Side-chain swaps in a minibinder against a Paraburkholderia immunity 8 family protein

The binder covers a patch of β-strands and adjoining loops on its target, an immunity 8 family protein from Paraburkholderia. This surface mixes nonpolar proline, alanine and isoleucine side chains with charged and polar ones. Every structure and binding outcome described here is computed, not measured.

Target sequence: MRAELKSVDSPDVDFETYWPEDEAFFSFPIALRIGPEGSNTSDIFQMTVCTPGWLSKQNAGKTAVLGENLLIVFSYNWPTIHSYLENRINRMMAEDWPALALKLSRFARWEFENYKIYVKSTPNGQPYVNGHLNIAP

Starting binder, 63 residues: MSERRRRIAEAAERSERRYAELGLEVRTHLPPEEDPDPSSVALWVRRDGEWYVRSVPVEELLR

The predicted pose of the binder on its target:
């Protein structure tokens, strides 16, 4: 099974019109829709696109940060960034979707890893997802 | 744009308005228009200055 990047979006950036005022200083979150090649299905994986200058200022006074779920870029060119992501993702392979999603989770936050612990006060009492994929039986 | 995709977009906008009434900052994104029958919508929720995203199945959104 081979991964395929289906689409990318952001709540902060319209990729058709966005240009940073400073190419050395920006950050924005992205959602990556990734699924099996040849399938219409996908899961969402999240990354932050940012520059070293933005990271330095954002973390001023801190000893360190773990570079989890970051795509560090040295200038802004969306077609180039998109092609880098596409090439990196589309060559990933595993036996099945759970195994492939785990590999993808090494560099992007898989949506099911971000599920909150279920709160009992919810009126309809749905069981929480504990990080497992909801694969049909 | 297909009628089903339009209905999904309208439901997503209604959901955004409901969250805004509760004081939550939410955005929704459909897959590209090349997909005339999307199965899910991206739901972005902002918490403590940070965005978090998950998928919402269309069946749940249209209920």
């Amino acid at each position: 099974m081979r991964a395929e990047l289906k689409s990318v979006d952001s709540p902060d950036v319209d990729f058709e019109t966005y240009w940073p005022e400073d190419e050395a200083f920006f950050s924005f979150p992205i959602a990556l829709r990734i699924g099996p090649e040849g399938s219409n299905t996908s899961d969402i994986f999240q990354m932050t696109v940012c520059t070293p200058g933005w990271l330095s200022k954002q973390n001023a006074g801190k000893t360190a940060v773990l570079g989890e779920n970051l795509l560090i870029v040295f200038s802004y060119n969306w077609p180039t960034i998109h092609s880098y992501l596409e090439n990196r993702i589309n060559r990933m392979m595993a036996e099945d979707w759970p195994a492939l999603a785990l590999k993808l989770s090494r560099f992007a936050r898989w949506e099911f890893e971000n599920y909150k612990i279920y709160v009992k006060s919810t009126p309809n009492g749905q069981p929480y997802v504990n990080g497992h994929l909801n694969i049909a039986p | 744009m297909s009628e089903r995709r339009r209905r999904i977009a309208e439901a997503a906008e209604r959901s955004e308005r409901r969250y805004a009434e509760l004081g939550l900052e939410v955005r929704t994104h459909l897959p590209p228009e090349e997909d005339p029958d999307p199965s899910s919508v991206a739901l972005w929720v902002r918490r403590d200055g940070e965005w978090y995203v998950r998928s919402v199945p269309v069946e749940e959104l249209l209920r």

The starting binder, which is the first lead, meets the target through three strands and a loop. Residues belong to the binder unless identified as the target's.

Trial 1. Histidine is put in place of Arg27, tryptophan in place of Val41 and histidine in place of Tyr52, one per strand. Arg27 rests on target Pro11, while the others only graze the target. The variant is far less likely to bind, by the model. No reliable bound arrangement emerges, leaving the cause unresolved.

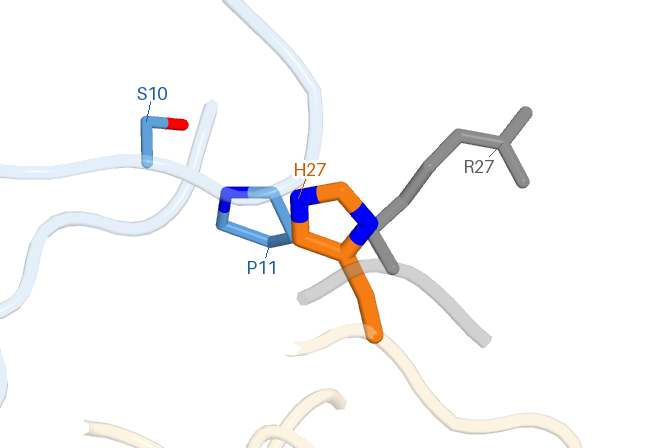
Histidine (orange) in place of Arg27 (gray), with target Ser10 and Pro11 (blue). Throughout, dashed lines are the polar contacts of just the one model drawn; the text counts only contacts that most of the models share.

Trial 2. The second strand takes glutamine in place of Ser40 and tyrosine in place of Trp44. Ser40 hydrogen-bonds to target Arg33; Trp44 hydrogen-bonds to target Asp9 and covers target Pro11, Pro29, Ile30, Ala31 and Gln46. A much weaker binder is expected. The complex cannot be placed with confidence, possibly because tyrosine covers less surface than tryptophan.

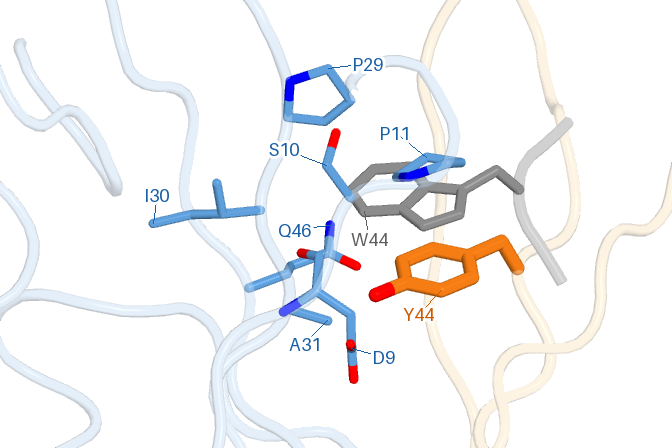
Tyrosine in place of Trp44, with target Asp9, Pro11, Pro29 and Ala31.

Trial 3. Alanine goes in place of Ser15, serine in place of Glu34 and aspartate in place of Ser40. Only Ser40 has a steady partner, target Arg33. Together the swaps are expected to enhance affinity, and the variant becomes the current lead. Asp40 forms a salt bridge with that arginine; charge pairing may contribute, although its effect is not isolated.

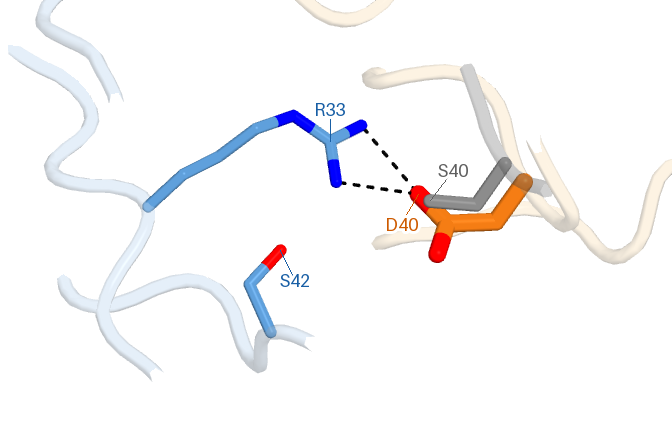
Aspartate in place of Ser40, with target Arg33 and Ser42.

Trial 4. Methionine is tried in place of Leu43, which lacks a lasting target contact, and alanine in place of Tyr52, which brushes target Gln46 and Arg109. This design is expected to be a stronger binder, and both swaps are kept. Neither adds a contact, so the interface does not explain the gain.

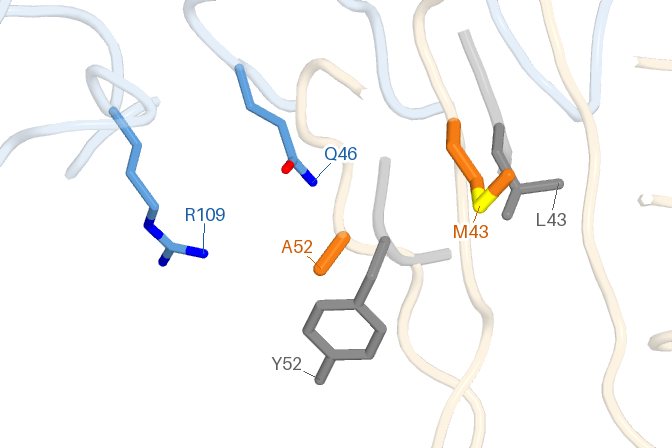
Alanine in place of Tyr52 and methionine in place of Leu43, with target Gln46 and Arg109.

Trial 5. The swaps are phenylalanine in place of noncontacting Thr28, lysine in place of His29 and alanine in place of Asp40. First-strand His29 lies against target Asp9 and Ser10, and Asp40 pairs with target Arg33. Expected affinity is about unchanged, and the current lead stays. The salt bridge disappears, but new hydrogen bonds may compensate, joining the Lys29 backbone to target Arg33 and Trp44 to target Asp9.

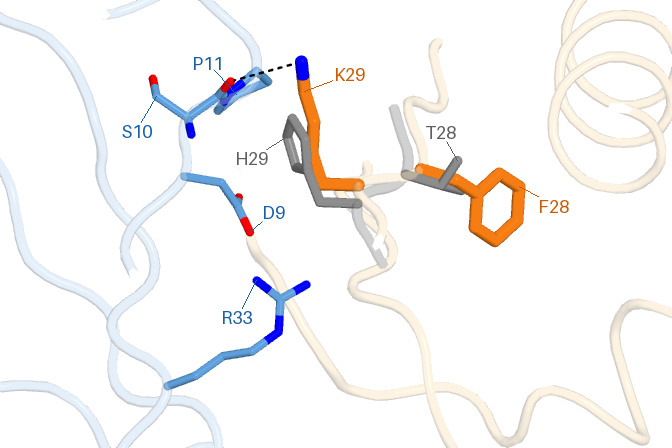
Lysine in place of His29 and phenylalanine in place of Thr28, with target Asp9, Ser10 and Arg33.

Trial 6. Methionine stands in place of Pro31, a loop residue lying against target Arg33, and glutamate in place of noncontacting Arg63. The pair is expected to reduce affinity and is dropped. Met31 still meets the arginine, so the cost may lie in lost loop rigidity or altered overall charge.

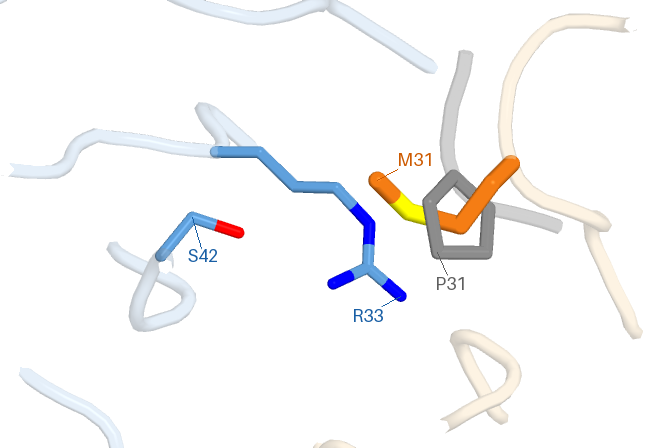
Methionine in place of Pro31, with target Arg33 and Ser42.

Trial 7. This variant has arginine in place of Pro32, alanine in place of Val53 and aspartate in place of noncontacting Glu60. Loop residue Pro32 touches target Lys6 and Ser7; third-strand Val53 sits against target Ala31, Ile44 and Gln46. By the model, binding is far less likely. The binder shifts, Arg32 finds no steady partner, and Ala53 keeps only target Ile44 and a backbone hydrogen bond to target Gln46. Lost packing at either site is a plausible cause.

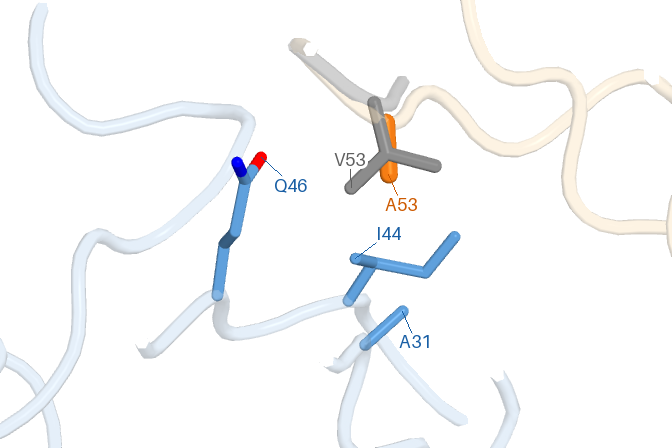
Alanine in place of Val53, with target Ala31, Ile44 and Gln46.

Trial 8. Isoleucine goes in place of Leu24, tyrosine in place of Ala52 and glutamine in place of Arg63. Only Ala52 reaches the target, skimming its Gln46. The variant is about as likely to bind, by the model, and is not adopted. Tyr52 makes the same faint contact, suggesting that this side chain matters little.

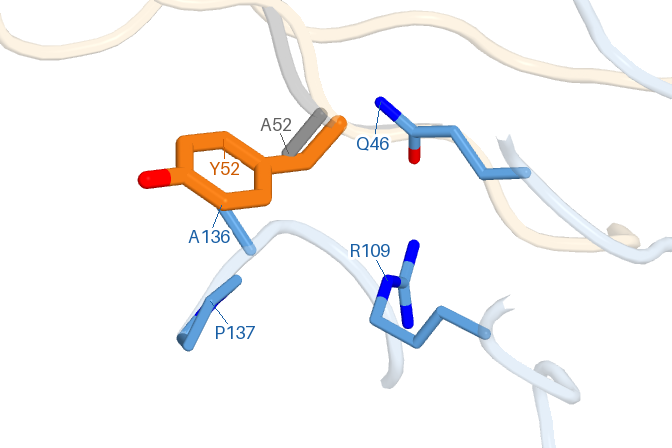
Tyrosine in place of Ala52, with target Gln46 and Arg109.

Trial 9. The first strand receives phenylalanine in place of Arg27 and tyrosine in place of His29, residues that together cover target Asp9, Ser10 and Pro11. These swaps are expected to reduce affinity sharply. No dependable complex is predicted, and either swap could be responsible.

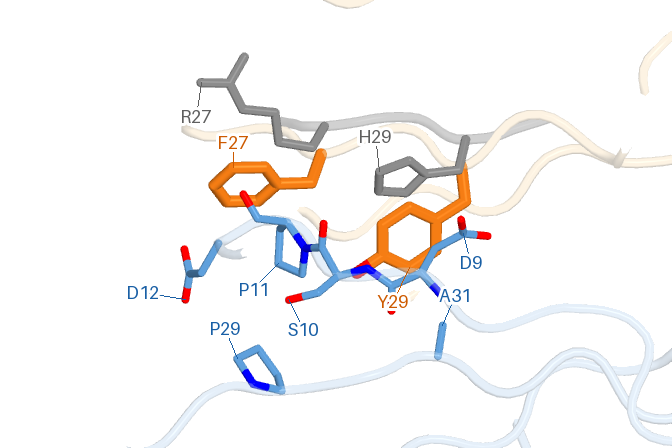
Tyrosine in place of His29 and phenylalanine in place of Arg27, overlaid on the earlier pose, with target Asp9 through Asp12.

Trial 10. Phenylalanine is put in place of His29, and alanine in place of Val58, a helix residue off the interface. His29 touches target Asp9 and Ser10, hydrogen-bonding to the latter's backbone. The design is more likely to bind, by the model, and becomes the current lead. Phe29 gives up that bond but extends to target Pro11, whose backbone gains a hydrogen bond from Arg27. Broader ring packing may help, though Ala58 could also contribute.

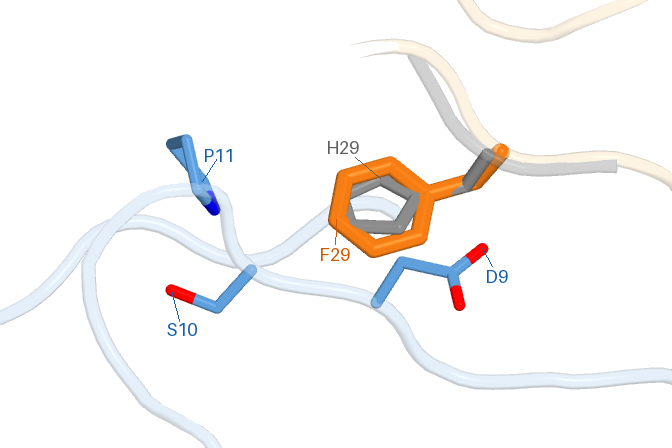
Phenylalanine in place of His29, with target Asp9, Ser10 and Pro11.

Trial 11. The loop takes tryptophan in place of Pro32, which meets target Lys6 and Ser7, and tyrosine in place of noncontacting Pro36. The result is expected to be a much weaker binder. Its position on the target is uncertain; trading two rigid prolines for bulky aromatics may disturb the loop.

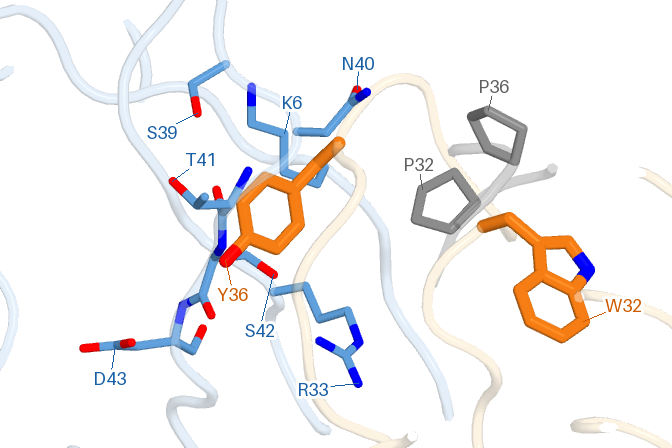
Tyrosine in place of Pro36 and tryptophan in place of Pro32, overlaid on the earlier pose, with target Lys6, Arg33 and Asn40.

Trial 12. Glutamine appears in place of Asp40, tyrosine in place of Trp44 and glutamine in place of Val53. The old residues supply the salt bridge to target Arg33 and the packing around target Ala31. Expected affinity falls steeply. No credible pose results, perhaps because both packing positions become more polar.

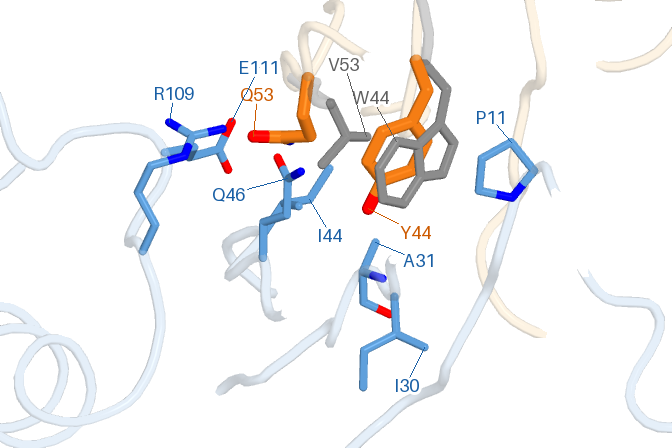
Tyrosine in place of Trp44 and glutamine in place of Val53, with target Ala31, Ile44 and Gln46.

Trial 13. Tyrosine is tried in place of both Phe29 and Ala42, with serine in place of Ala52. Phe29 covers target Asp9 through Pro11, Ala42 grazes target Arg33 and Ile44, and Ala52 skims target Gln46. The model makes binding far less likely. It yields no trustworthy placement, so crowding by either tyrosine is only a conjecture.

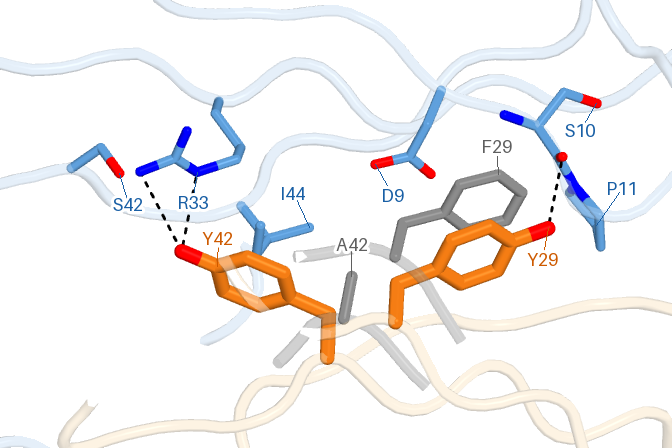
Tyrosine in place of Phe29 and Ala42, with target Asp9, Pro11, Arg33 and Ile44.

Trial 14. Lysine goes in place of Phe29, methionine in place of Leu30 and asparagine in place of Asp35. Phe29 spans target Asp9 through Pro11; in the loop, Leu30 brushes target Arg33 and Asp35 meets target Asn40. A weaker binder is expected. The loop contacts persist, while Lys29 adds hydrogen bonds but misses target Pro11, suggesting that ring packing is worth more here.

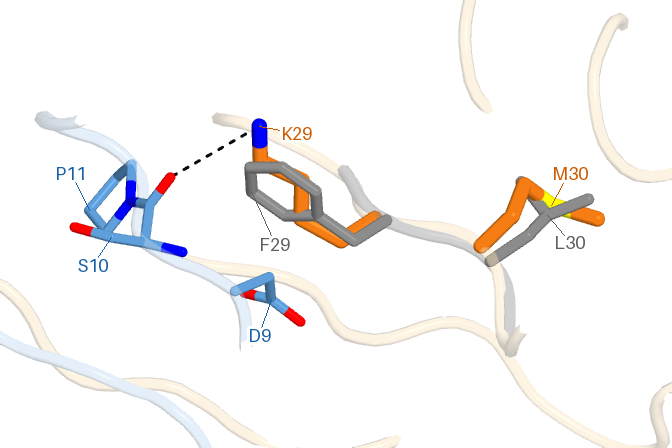
Lysine in place of Phe29 and methionine in place of Leu30, with target Asp9, Ser10 and Pro11.

Trial 15. Tyrosine stands in place of both Pro31 and Trp51. Pro31 abuts target Arg33; third-strand Trp51 covers target Pro11, Asp12 and Pro29 and hydrogen-bonds to the aspartate. The swaps are expected to reduce affinity greatly. The binder shifts, Tyr31 lands on target Asp9, Tyr51 loses target Asp12, and Phe29 leaves target Asp9 and Ser10. A new salt bridge from Arg27 to target Asp12 apparently cannot offset these losses.

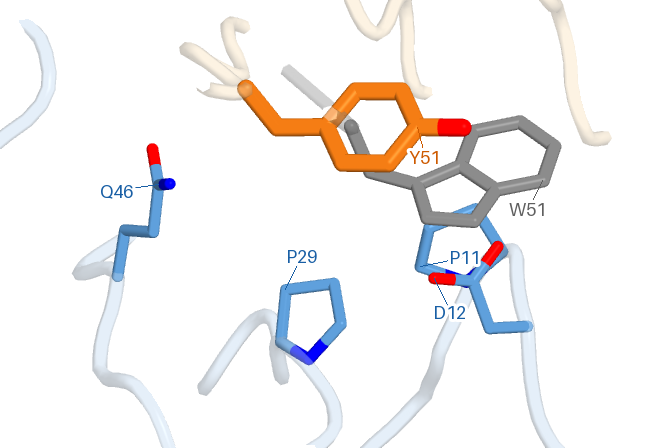
Tyrosine in place of Trp51, with target Pro11, Asp12, Pro29 and Gln46.

Trial 16. Isoleucine is put in place of Leu30 and serine in place of Ala42, both of which lightly touch target Arg33. The variant is less likely to bind, by the model. Ser42 hydrogen-bonds to that arginine, but Ile30 loses contact and Pro32 leaves target Lys6, perhaps reflecting a less favorable loop shape.

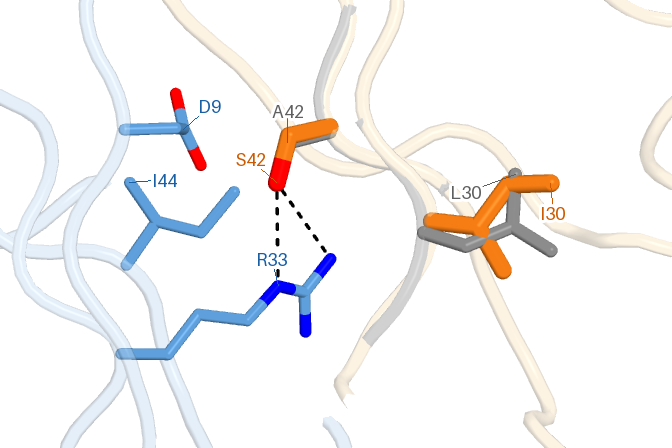
Serine in place of Ala42 and isoleucine in place of Leu30, with target Asp9, Arg33 and Ile44.

The best design overall comes from trial 10 and is expected to be a far stronger binder than the start. It carries Ala15, Phe29, Ser34, Asp40, Met43, Ala52 and Ala58.

Final sequence: MSERRRRIAEAAERAERRYAELGLEVRTFLPPESDPDPSDVAMWVRRDGEWAVRSVPAEELLR

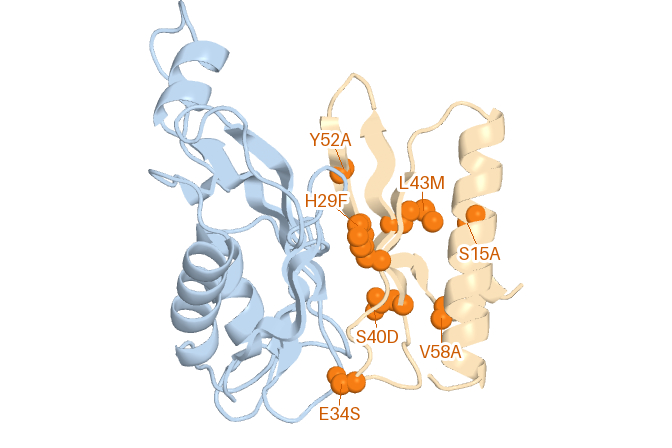
The final complex, with the target pale blue, the binder pale orange and side chains that differ from the start as orange spheres.

The predictions favor broad nonpolar packing: Trp44 and Trp51 over target Pro11 and Pro29, Val53 against target Ala31 and Ile44, and Phe29 along target Asp9 through Pro11. Backbone hydrogen bonds from Trp51, Val53 and Ser55 tie the third strand to target Gln46 and Glu111. Arg27 beside target Pro11 and an aspartate at position 40 facing target Arg33 complete the preferred pattern, although that salt bridge appears replaceable. The predictions disfavor replacing Arg27, Pro31 or Pro32, using tyrosine at position 29, 44 or 51, enlarging Ala42, and making position 53 smaller or polar. Because every trial combines swaps, each single-position preference remains an inference.